Biochemist: The nanobody covers a patch of helices and adjoining loops on a DUF72 domain-containing protein from Pelomicrobium.

The target sequence is: MAAAPTYRIHVGAVDWEHPQWVGSFYPEDLPAEWRLAYYNQWFDCVLVPAHRWMAAAAEELARWRADTLDRFRFVLETGPQPVPEEARARAASLGPKLGMWYPTKGGGGPRLEWLLPGEDMKQLAARLRALAGQGHETYLIGQSPDAEYLNRVVTLLELLRL

The starting nanobody is: DVQLQESGGGLVQAGGSLRLSCAASGSDLSYFNVGWWRQAPGKEREFVARINSDGSITLADSVKGRFTISIDSAENTLALQMNRLKPEDTAVYYCFALGRGLYWGQGTQVTVSS

Here is the predicted structure of the unmutated complex.
Amino acid sequence: MAAAPTYRIHVGAVDWEHPQWVGSFYPEDLPAEWRLAYYNQWFDCVLVPAHRWMAAAAEELARWRADTLDRFRFVLETGPQPVPEEARARAASLGPKLGMWYPTKGGGGPRLEWLLPGEDMKQLAARLRALAGQGHETYLIGQSPDAEYLNRVVTLLELLRL
Amino acid sequence: DVQLQESGGGLVQAGGSLRLSCAASGSDLSYFNVGWWRQAPGKEREFVARINSDGSITLADSVKGRFTISIDSAENTLALQMNRLKPEDTAVYYCFALGRGLYWGQGTQVTVSS
Repeated sequence: MAAAPTYRIHVGAVDWEHPQWVGSFYPEDLPAEWRLAYYNQWFDCVLVPAHRWMAAAAEELARWRADTLDRFRFVLETGPQPVPEEARARAASLGPKLGMWYPTKGGGGPRLEWLLPGEDMKQLAARLRALAGQGHETYLIGQSPDAEYLNRVVTLLELLRL
Repeated sequence: DVQLQESGGGLVQAGGSLRLSCAASGSDLSYFNVGWWRQAPGKEREFVARINSDGSITLADSVKGRFTISIDSAENTLALQMNRLKPEDTAVYYCFALGRGLYWGQGTQVTVSS
């Protein structure tokens, strides 16, 4: 009998550009333009702030697609204002790597969940099992740019075989 | 970790060709973004070519149409075929591997005489 279906949980941060990561998470000699290519080796997604992706030209978005593995996903933040059609058209160049818009108003699609402050590994493990069983993919995003904590979450998912 | 060793450099006349190789040990190159940088005397390191995470290739504008990058998974080697070489291609060429770290080879000298 096949196991009950589980749904993928993507782990990531808000943005990949954080000054405190230079010389810690990012090697000191890593070119700044290669940070995304490095980041996606560790984490499966990123929440991109609205101002960042809306300002990006099509060629920059094409570089984001090229710099990431096939499994990587972008979550694009929208503001309270409608996304201009031109910006939405540029975002389509991410192709299958456009994981979701956040916030979303639709049901049945992927959901974004925040890593909770103070959540220990036992509480998190229980939550991850529940999320994996909910019938949709989850984008689990750390509000704080704590790469070590995010990596512990990724390791926990691997241990849980999720 | 991966260890990288370049070979194939040398002296060549302008218009000539060279093929650089980068042998990897310790890990499979398929797990990395791999490519080549070069450094001419007194200059900053300059990007040459990379195989991107999605398998596509990025070449510096200065080498487009002349250089080809490829990977041999069976031999775990990265190659740079350099055609129609110019004196301005003179540099030490480094292979690199980008994964959960950034790894460099020791470099191989390419000298293009006029």

What does that surface offer?

Structural biologist: The target's helices present Trp34, Ala37, Tyr38 and Trp42 alongside polar Asn40, Gln41 and Asp67. Its loops add Pro27, Asp29, Leu30, Pro31 and Leu69. Numbering is sequential along each chain, with no antibody scheme. All structures and binding changes here are computed, not measured.

Biochemist: What does p.Arg100Tyr do in the binder's CDR3?

Structural biologist: It is predicted to diminish binding greatly. Arg100 lies against target Gln41 and Trp42 and hydrogen-bonds to the Gln41 backbone. With tyrosine, the binder cannot be placed reliably, perhaps because a rigid ring cannot reproduce arginine's flexible reach.

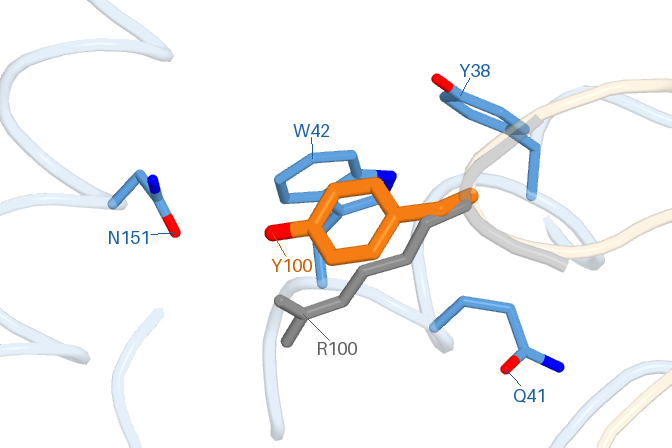
The p.Arg100Tyr variant is overlaid on the parent's pose, with the old side chain gray, the new one orange, and target Tyr38, Gln41, Trp42 and Asn151 blue. The close-ups each come from a single predicted structure, whose polar contacts are dashed; the text counts only contacts that most of the models share.

Biochemist: How about p.Arg50Leu in CDR2, with p.Leu98Gly and p.Gly99Ser in CDR3?

Structural biologist: That variant comes out far behind in the prediction. It removes Arg50's salt bridge to target Asp67 and the Leu98 side chain that rests on target Trp34, Ala37 and Tyr38, while Gly99 has little contact to lose. The new pose is uncertain, and no single replacement can be blamed.

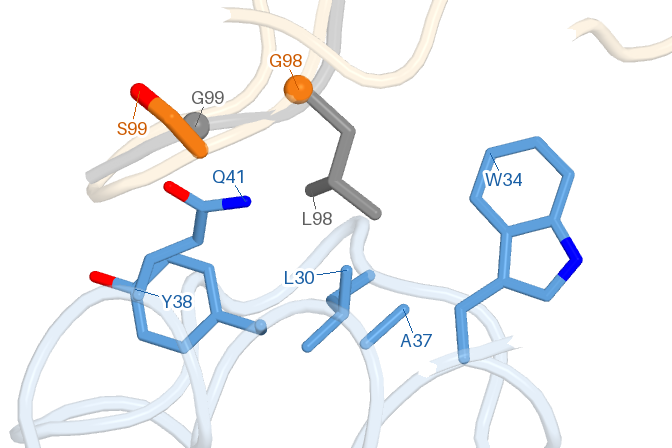
Overlaid on the parent's pose, p.Leu98Gly and p.Gly99Ser appear with target Leu30, Trp34, Ala37, Tyr38 and Gln41.

Biochemist: And p.Arg50Gly with p.Leu102Tyr?

Structural biologist: This is expected to be a much weaker binder. Glycine cannot form the salt bridge, and a larger ring replaces the CDR3 leucine that meets target Asp29 and Leu30. No dependable arrangement emerges, and either change could be responsible.

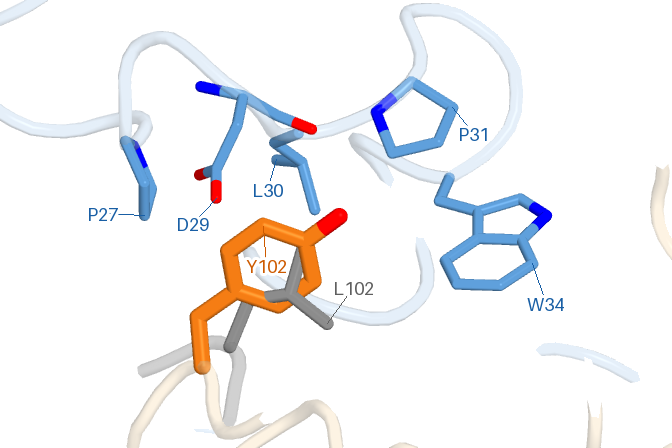
The p.Leu102Tyr replacement is superimposed on the parent's pose beside target Asp29, Leu30, Pro31 and Trp34.

Biochemist: What happens with p.Gly99Leu alone?

Structural biologist: It is expected to hurt badly. Gly99 only grazes target Tyr38 and Gln41, and the variant has no trustworthy pose, so the contacts leave the loss unexplained.

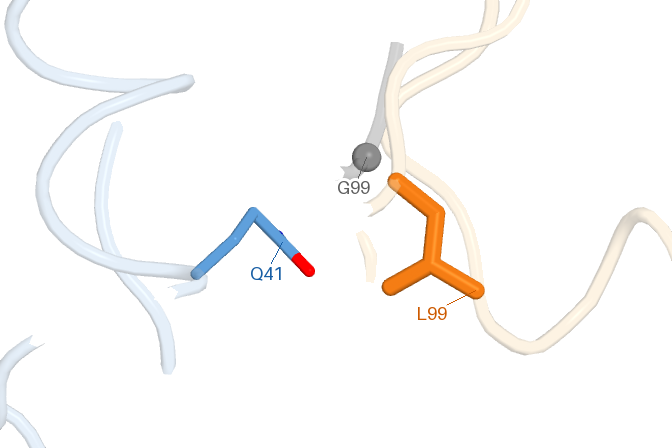
The p.Gly99Leu replacement is shown with target Gln41.

Biochemist: What about p.Asn33Gln in CDR1?

Structural biologist: It is a poorer predicted binder. Asn33 brushes target Ala37 and Gln41. Glutamine extends the same amide by one carbon, but its placement is too uncertain to show why that matters.

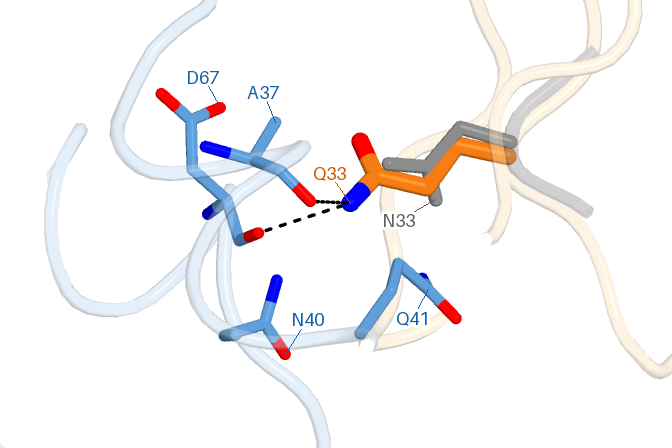
Target Ala37, Asn40, Gln41 and Asp67 are drawn around p.Asn33Gln.

Biochemist: How does p.Arg100Val fare?

Structural biologist: It falls far behind in the prediction. Short, branched valine cannot supply arginine's side-chain hydrogen bonding near target Gln41, and probably lacks the reach to Trp42, though the pose is unresolved. Together with the tyrosine result, this suggests that hydrophobic contact alone is insufficient here.

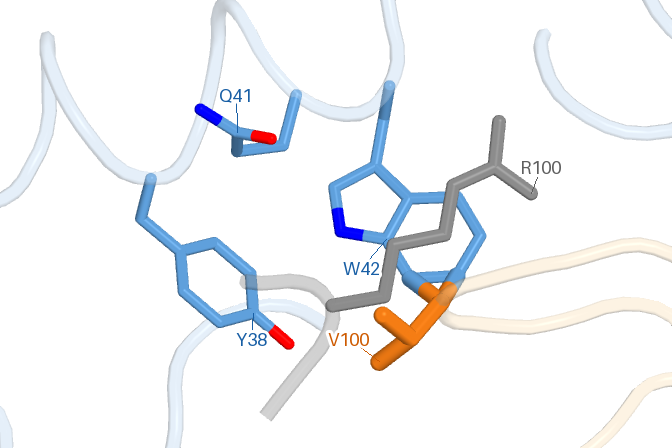
The p.Arg100Val replacement appears beside target Tyr38, Gln41 and Trp42.

Biochemist: What comes of combining p.Asn33Trp, p.Arg50Lys and p.Gly99Val?

Structural biologist: The combination is predicted to boost binding and becomes the parent sequence, on which subsequent replacements build. Trp33 spreads its broad ring against target Trp34, Ala37 and Asp67, where asparagine offers little. Lys50 lacks the salt bridge, and Val99 only skims target Gln41. Binder Leu98 and Arg100 gain backbone hydrogen bonds to Gln41, while binder Phe47 and Leu98 ease away from target Trp34. The new tryptophan is a plausible contributor, but its effect is not isolated.

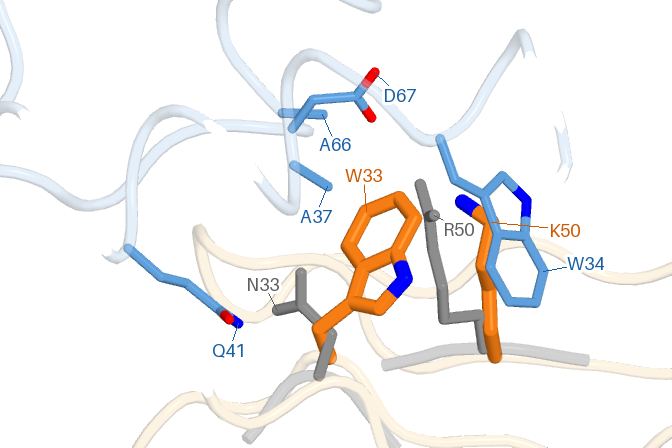
Both p.Asn33Trp and p.Arg50Lys are shown with target Trp34, Ala37, Gln41, Ala66 and Asp67.

Biochemist: What does p.Phe96Asp do in CDR3?

Structural biologist: It makes a far poorer predicted binder. Phe96 sits against target Trp34. Aspartate removes that aromatic contact and would put a charge beside a largely nonpolar ring, a likely cost, although the variant cannot be positioned with confidence.

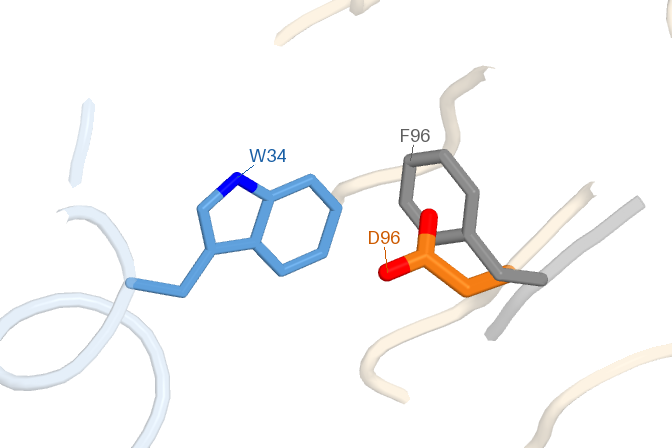
The p.Phe96Asp replacement is drawn with target Trp34.

Biochemist: And p.Lys50Arg, restoring the original residue?

Structural biologist: It comes out ahead in the prediction and joins the parent sequence. Lysine lightly touches target Trp34 and Asp67, while arginine just brushes Trp34. The starting salt bridge does not return, so the contacts do not explain the preference.

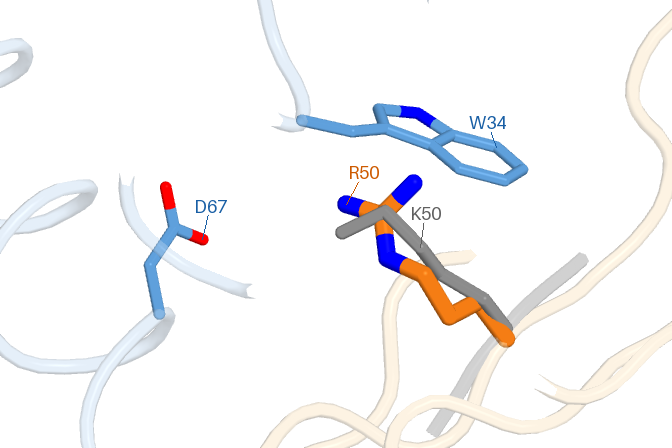
Target Trp34 and Asp67 accompany p.Lys50Arg.

Biochemist: What about p.Leu29Ser in CDR1?

Structural biologist: It is expected to help, and it is kept. Neither residue contacts the target steadily, but binder Phe32 now meets target Ala37 and Leu69, and binder Trp37 meets target Pro31. Meanwhile, CDR2 residues Asn52 and Ser53 give up their hold on target Ala66 and Asp67, including hydrogen bonds. The effect seems indirect, perhaps through a shift in how CDR1 sits.

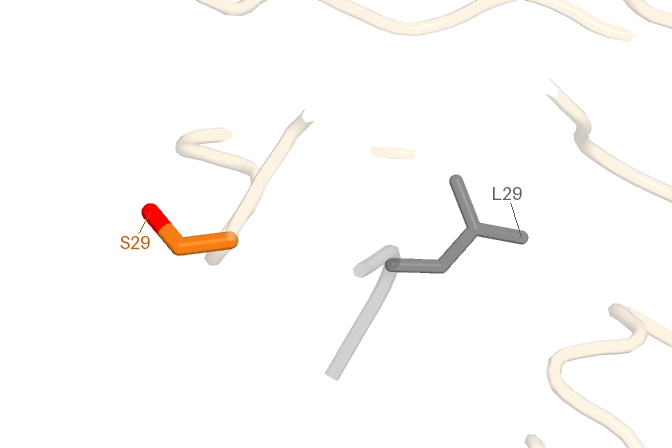
The p.Leu29Ser site is shown with the old binder overlaid on the new pose and no target residue near enough to draw.

Biochemist: How does p.Leu102Met compare?

Structural biologist: It is predicted to diminish binding sharply. Leu102 rests against target Asp29 and Leu30, whereas methionine yields no reliable pose. Both are hydrophobic, so leucine's particular shape may be what suits this target loop.

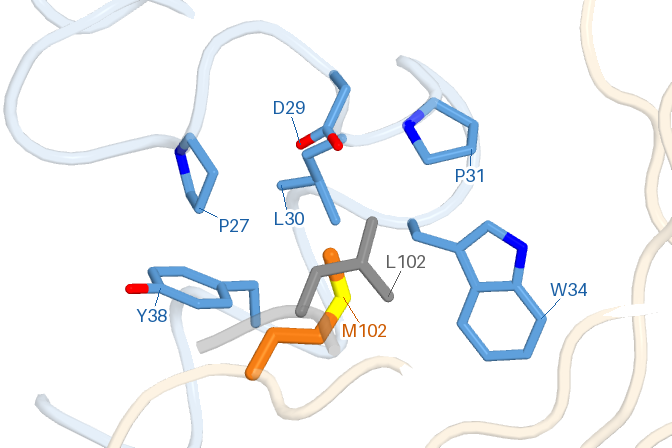
The p.Leu102Met replacement appears among target Pro27, Asp29, Leu30, Pro31, Trp34 and Tyr38.

Biochemist: And p.Asp28Leu together with p.Val99Tyr?

Structural biologist: That variant is expected to be a stronger binder, so both enter the parent sequence. Binder position 28, in CDR1, has no persistent target contact before or after, and Tyr99, like valine, merely grazes target Gln41. The contacts reveal neither the cause nor which replacement matters.

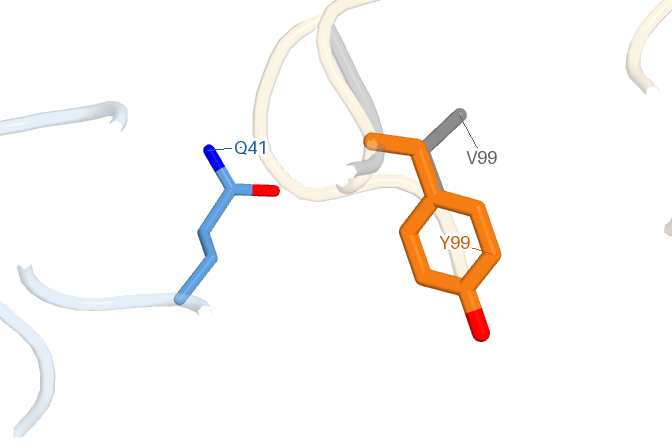
The p.Val99Tyr replacement is shown beside target Gln41.

Biochemist: What follows from p.Phe32Ala in CDR1 with p.Ser53Val in CDR2?

Structural biologist: The pair is expected to hurt considerably. Phe32 spans target Ala37, Asn40, Gln41 and Leu69, while alanine retains only Gln41. Val53 sits more firmly against target Leu69 than serine does, and binder Leu98 gains contact with target Tyr38. Losing the ring may outweigh those gains, though the replacements are not separated.

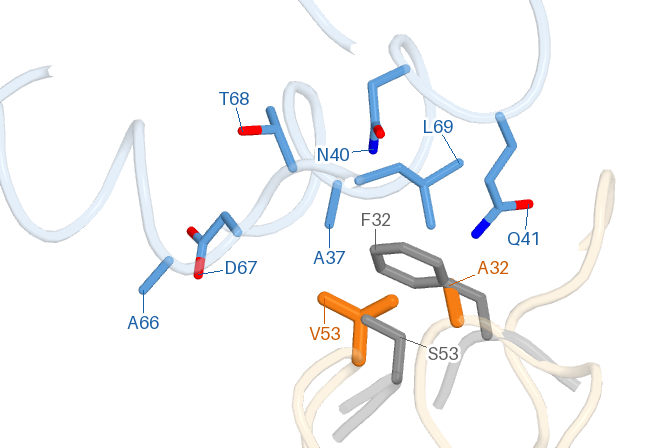
Target Ala37, Asn40, Gln41, Asp67 and Leu69 are drawn with p.Phe32Ala and p.Ser53Val.

Biochemist: What about p.Phe96Leu and p.Gly101Phe, both in CDR3?

Structural biologist: They come out far behind in the prediction. Leucine replaces the ring lying against target Trp34, and phenylalanine adds bulk where glycine skims target Tyr38. Lost aromatic contact or crowding could be responsible, but there is no dependable pose to judge from.

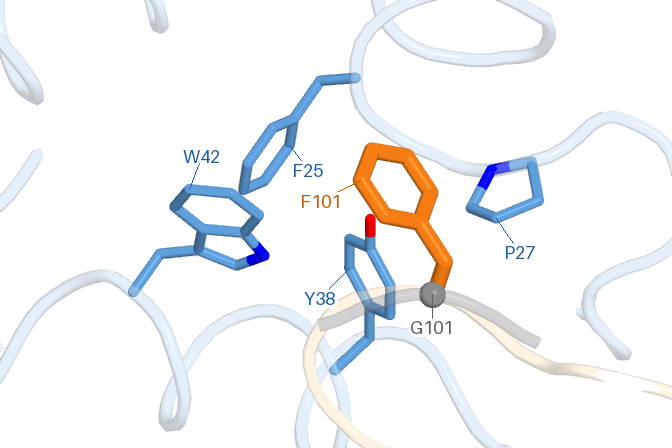
Superimposed on the parent's pose, p.Gly101Phe appears with target Phe25, Pro27, Tyr38 and Trp42.

Biochemist: What does p.Leu102Tyr do by itself?

Structural biologist: It gives a poorer predicted binder. Tyrosine keeps leucine's contacts with target Asp29 and Leu30 and adds Pro31 and Trp34. Binder Phe32 also reaches target Thr68, and binder Leu98 reaches target Tyr38. These additions do not explain the decline, but they show that broader contact need not mean a better fit.

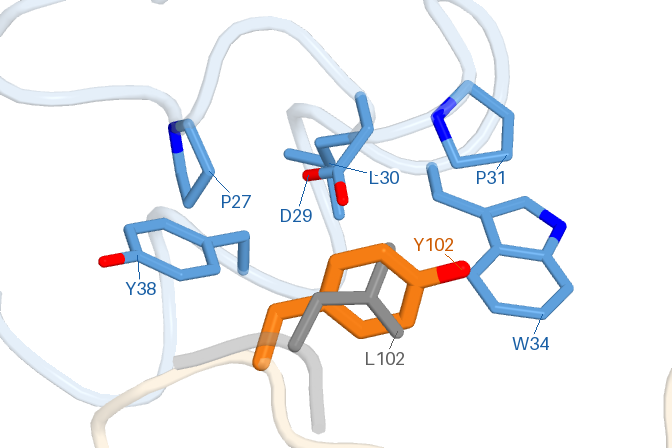
The p.Leu102Tyr replacement is drawn with target Pro27, Asp29, Leu30, Pro31, Trp34 and Tyr38.

Biochemist: How about p.Phe32Ser, p.Trp33Met and p.Leu102Val together?

Structural biologist: The result is expected to be a much weaker binder. Ser32 hydrogen-bonds to target Asn40 and the Ala37 backbone and still meets Gln41, but loses Leu69. Met33 retains only target Trp34, and Val102 only target Leu30. CDR2 regains its contacts with target Ala66 and Asp67, while binder Phe47 leaves target Trp34. The added hydrogen bonds apparently cannot make up for the combined loss of side-chain coverage.

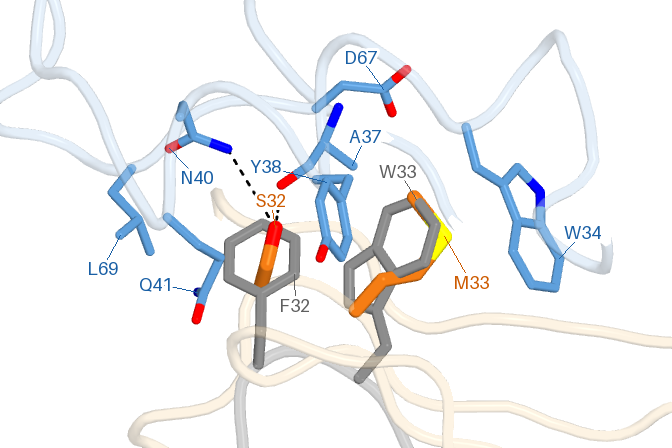
Both p.Phe32Ser and p.Trp33Met appear with target Trp34, Ala37, Asn40, Gln41, Asp67 and Leu69.

Biochemist: And p.Trp33Gln with p.Ser53Tyr and p.Leu98Arg?

Structural biologist: That set is predicted to diminish binding greatly. Glutamine removes the ring covering target Trp34, Ala37 and Asp67, and tyrosine adds bulk near target Leu69. Arginine brings charge where Leu98 lightly touches a mostly nonpolar patch including target Leu30, Trp34 and Tyr38. Any of these might contribute, and the new arrangement is uncertain.

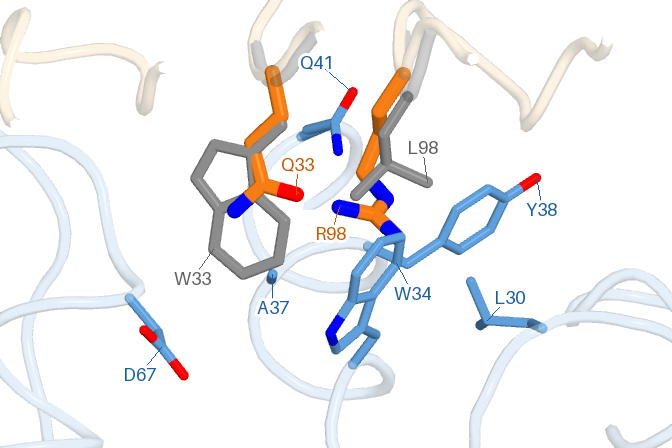
Overlaid on the parent's pose, p.Leu98Arg and p.Trp33Gln are shown with target Leu30, Trp34, Ala37, Tyr38, Gln41 and Asp67.

Biochemist: Which design leads overall?

Structural biologist: The one carrying p.Asp28Leu, p.Leu29Ser, p.Asn33Trp and p.Gly99Tyr, with Arg50 restored. It is a far better predicted binder than the starting nanobody, and its interface is modelled with confidence.

Its sequence is: DVQLQESGGGLVQAGGSLRLSCAASGSLSSYFWVGWWRQAPGKEREFVARINSDGSITLADSVKGRFTISIDSAENTLALQMNRLKPEDTAVYYCFALYRGLYWGQGTQVTVSS

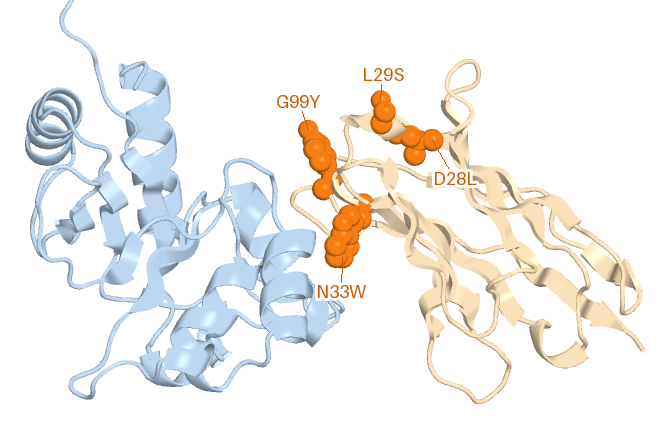
The whole final complex shows the target in pale blue and the binder in pale orange, with side chains that differ from the start as orange spheres.

Biochemist: So what does this target want from a binder?

Structural biologist: The predictions favor aromatic side chains around target Trp34, supplied by binder Trp33 and Phe96 and by framework residues Trp37 and Phe47. Binder Phe32 extends that cover across target Ala37, Asn40, Gln41 and Leu69. They also favor a long hydrogen-bond donor, Arg100, against target Gln41 and Trp42. At the target's Asp29 and Leu30, they prefer leucine at binder position 102 over methionine or tyrosine, with framework Trp104 hydrogen-bonding to Asp29.

Binder residues with little direct contact matter too: serine is preferred to leucine at 29, and arginine to lysine at 50. Position 99 follows no simple size rule, since leucine alone fares badly while valine and tyrosine appear in favored combinations.

The predictions argue against a negative charge at binder position 96 and against trading Arg100 for valine or tyrosine. They also disfavor shrinking the rings at 32 and 33, even where hydrogen bonds are gained, although that evidence comes only from combined replacements.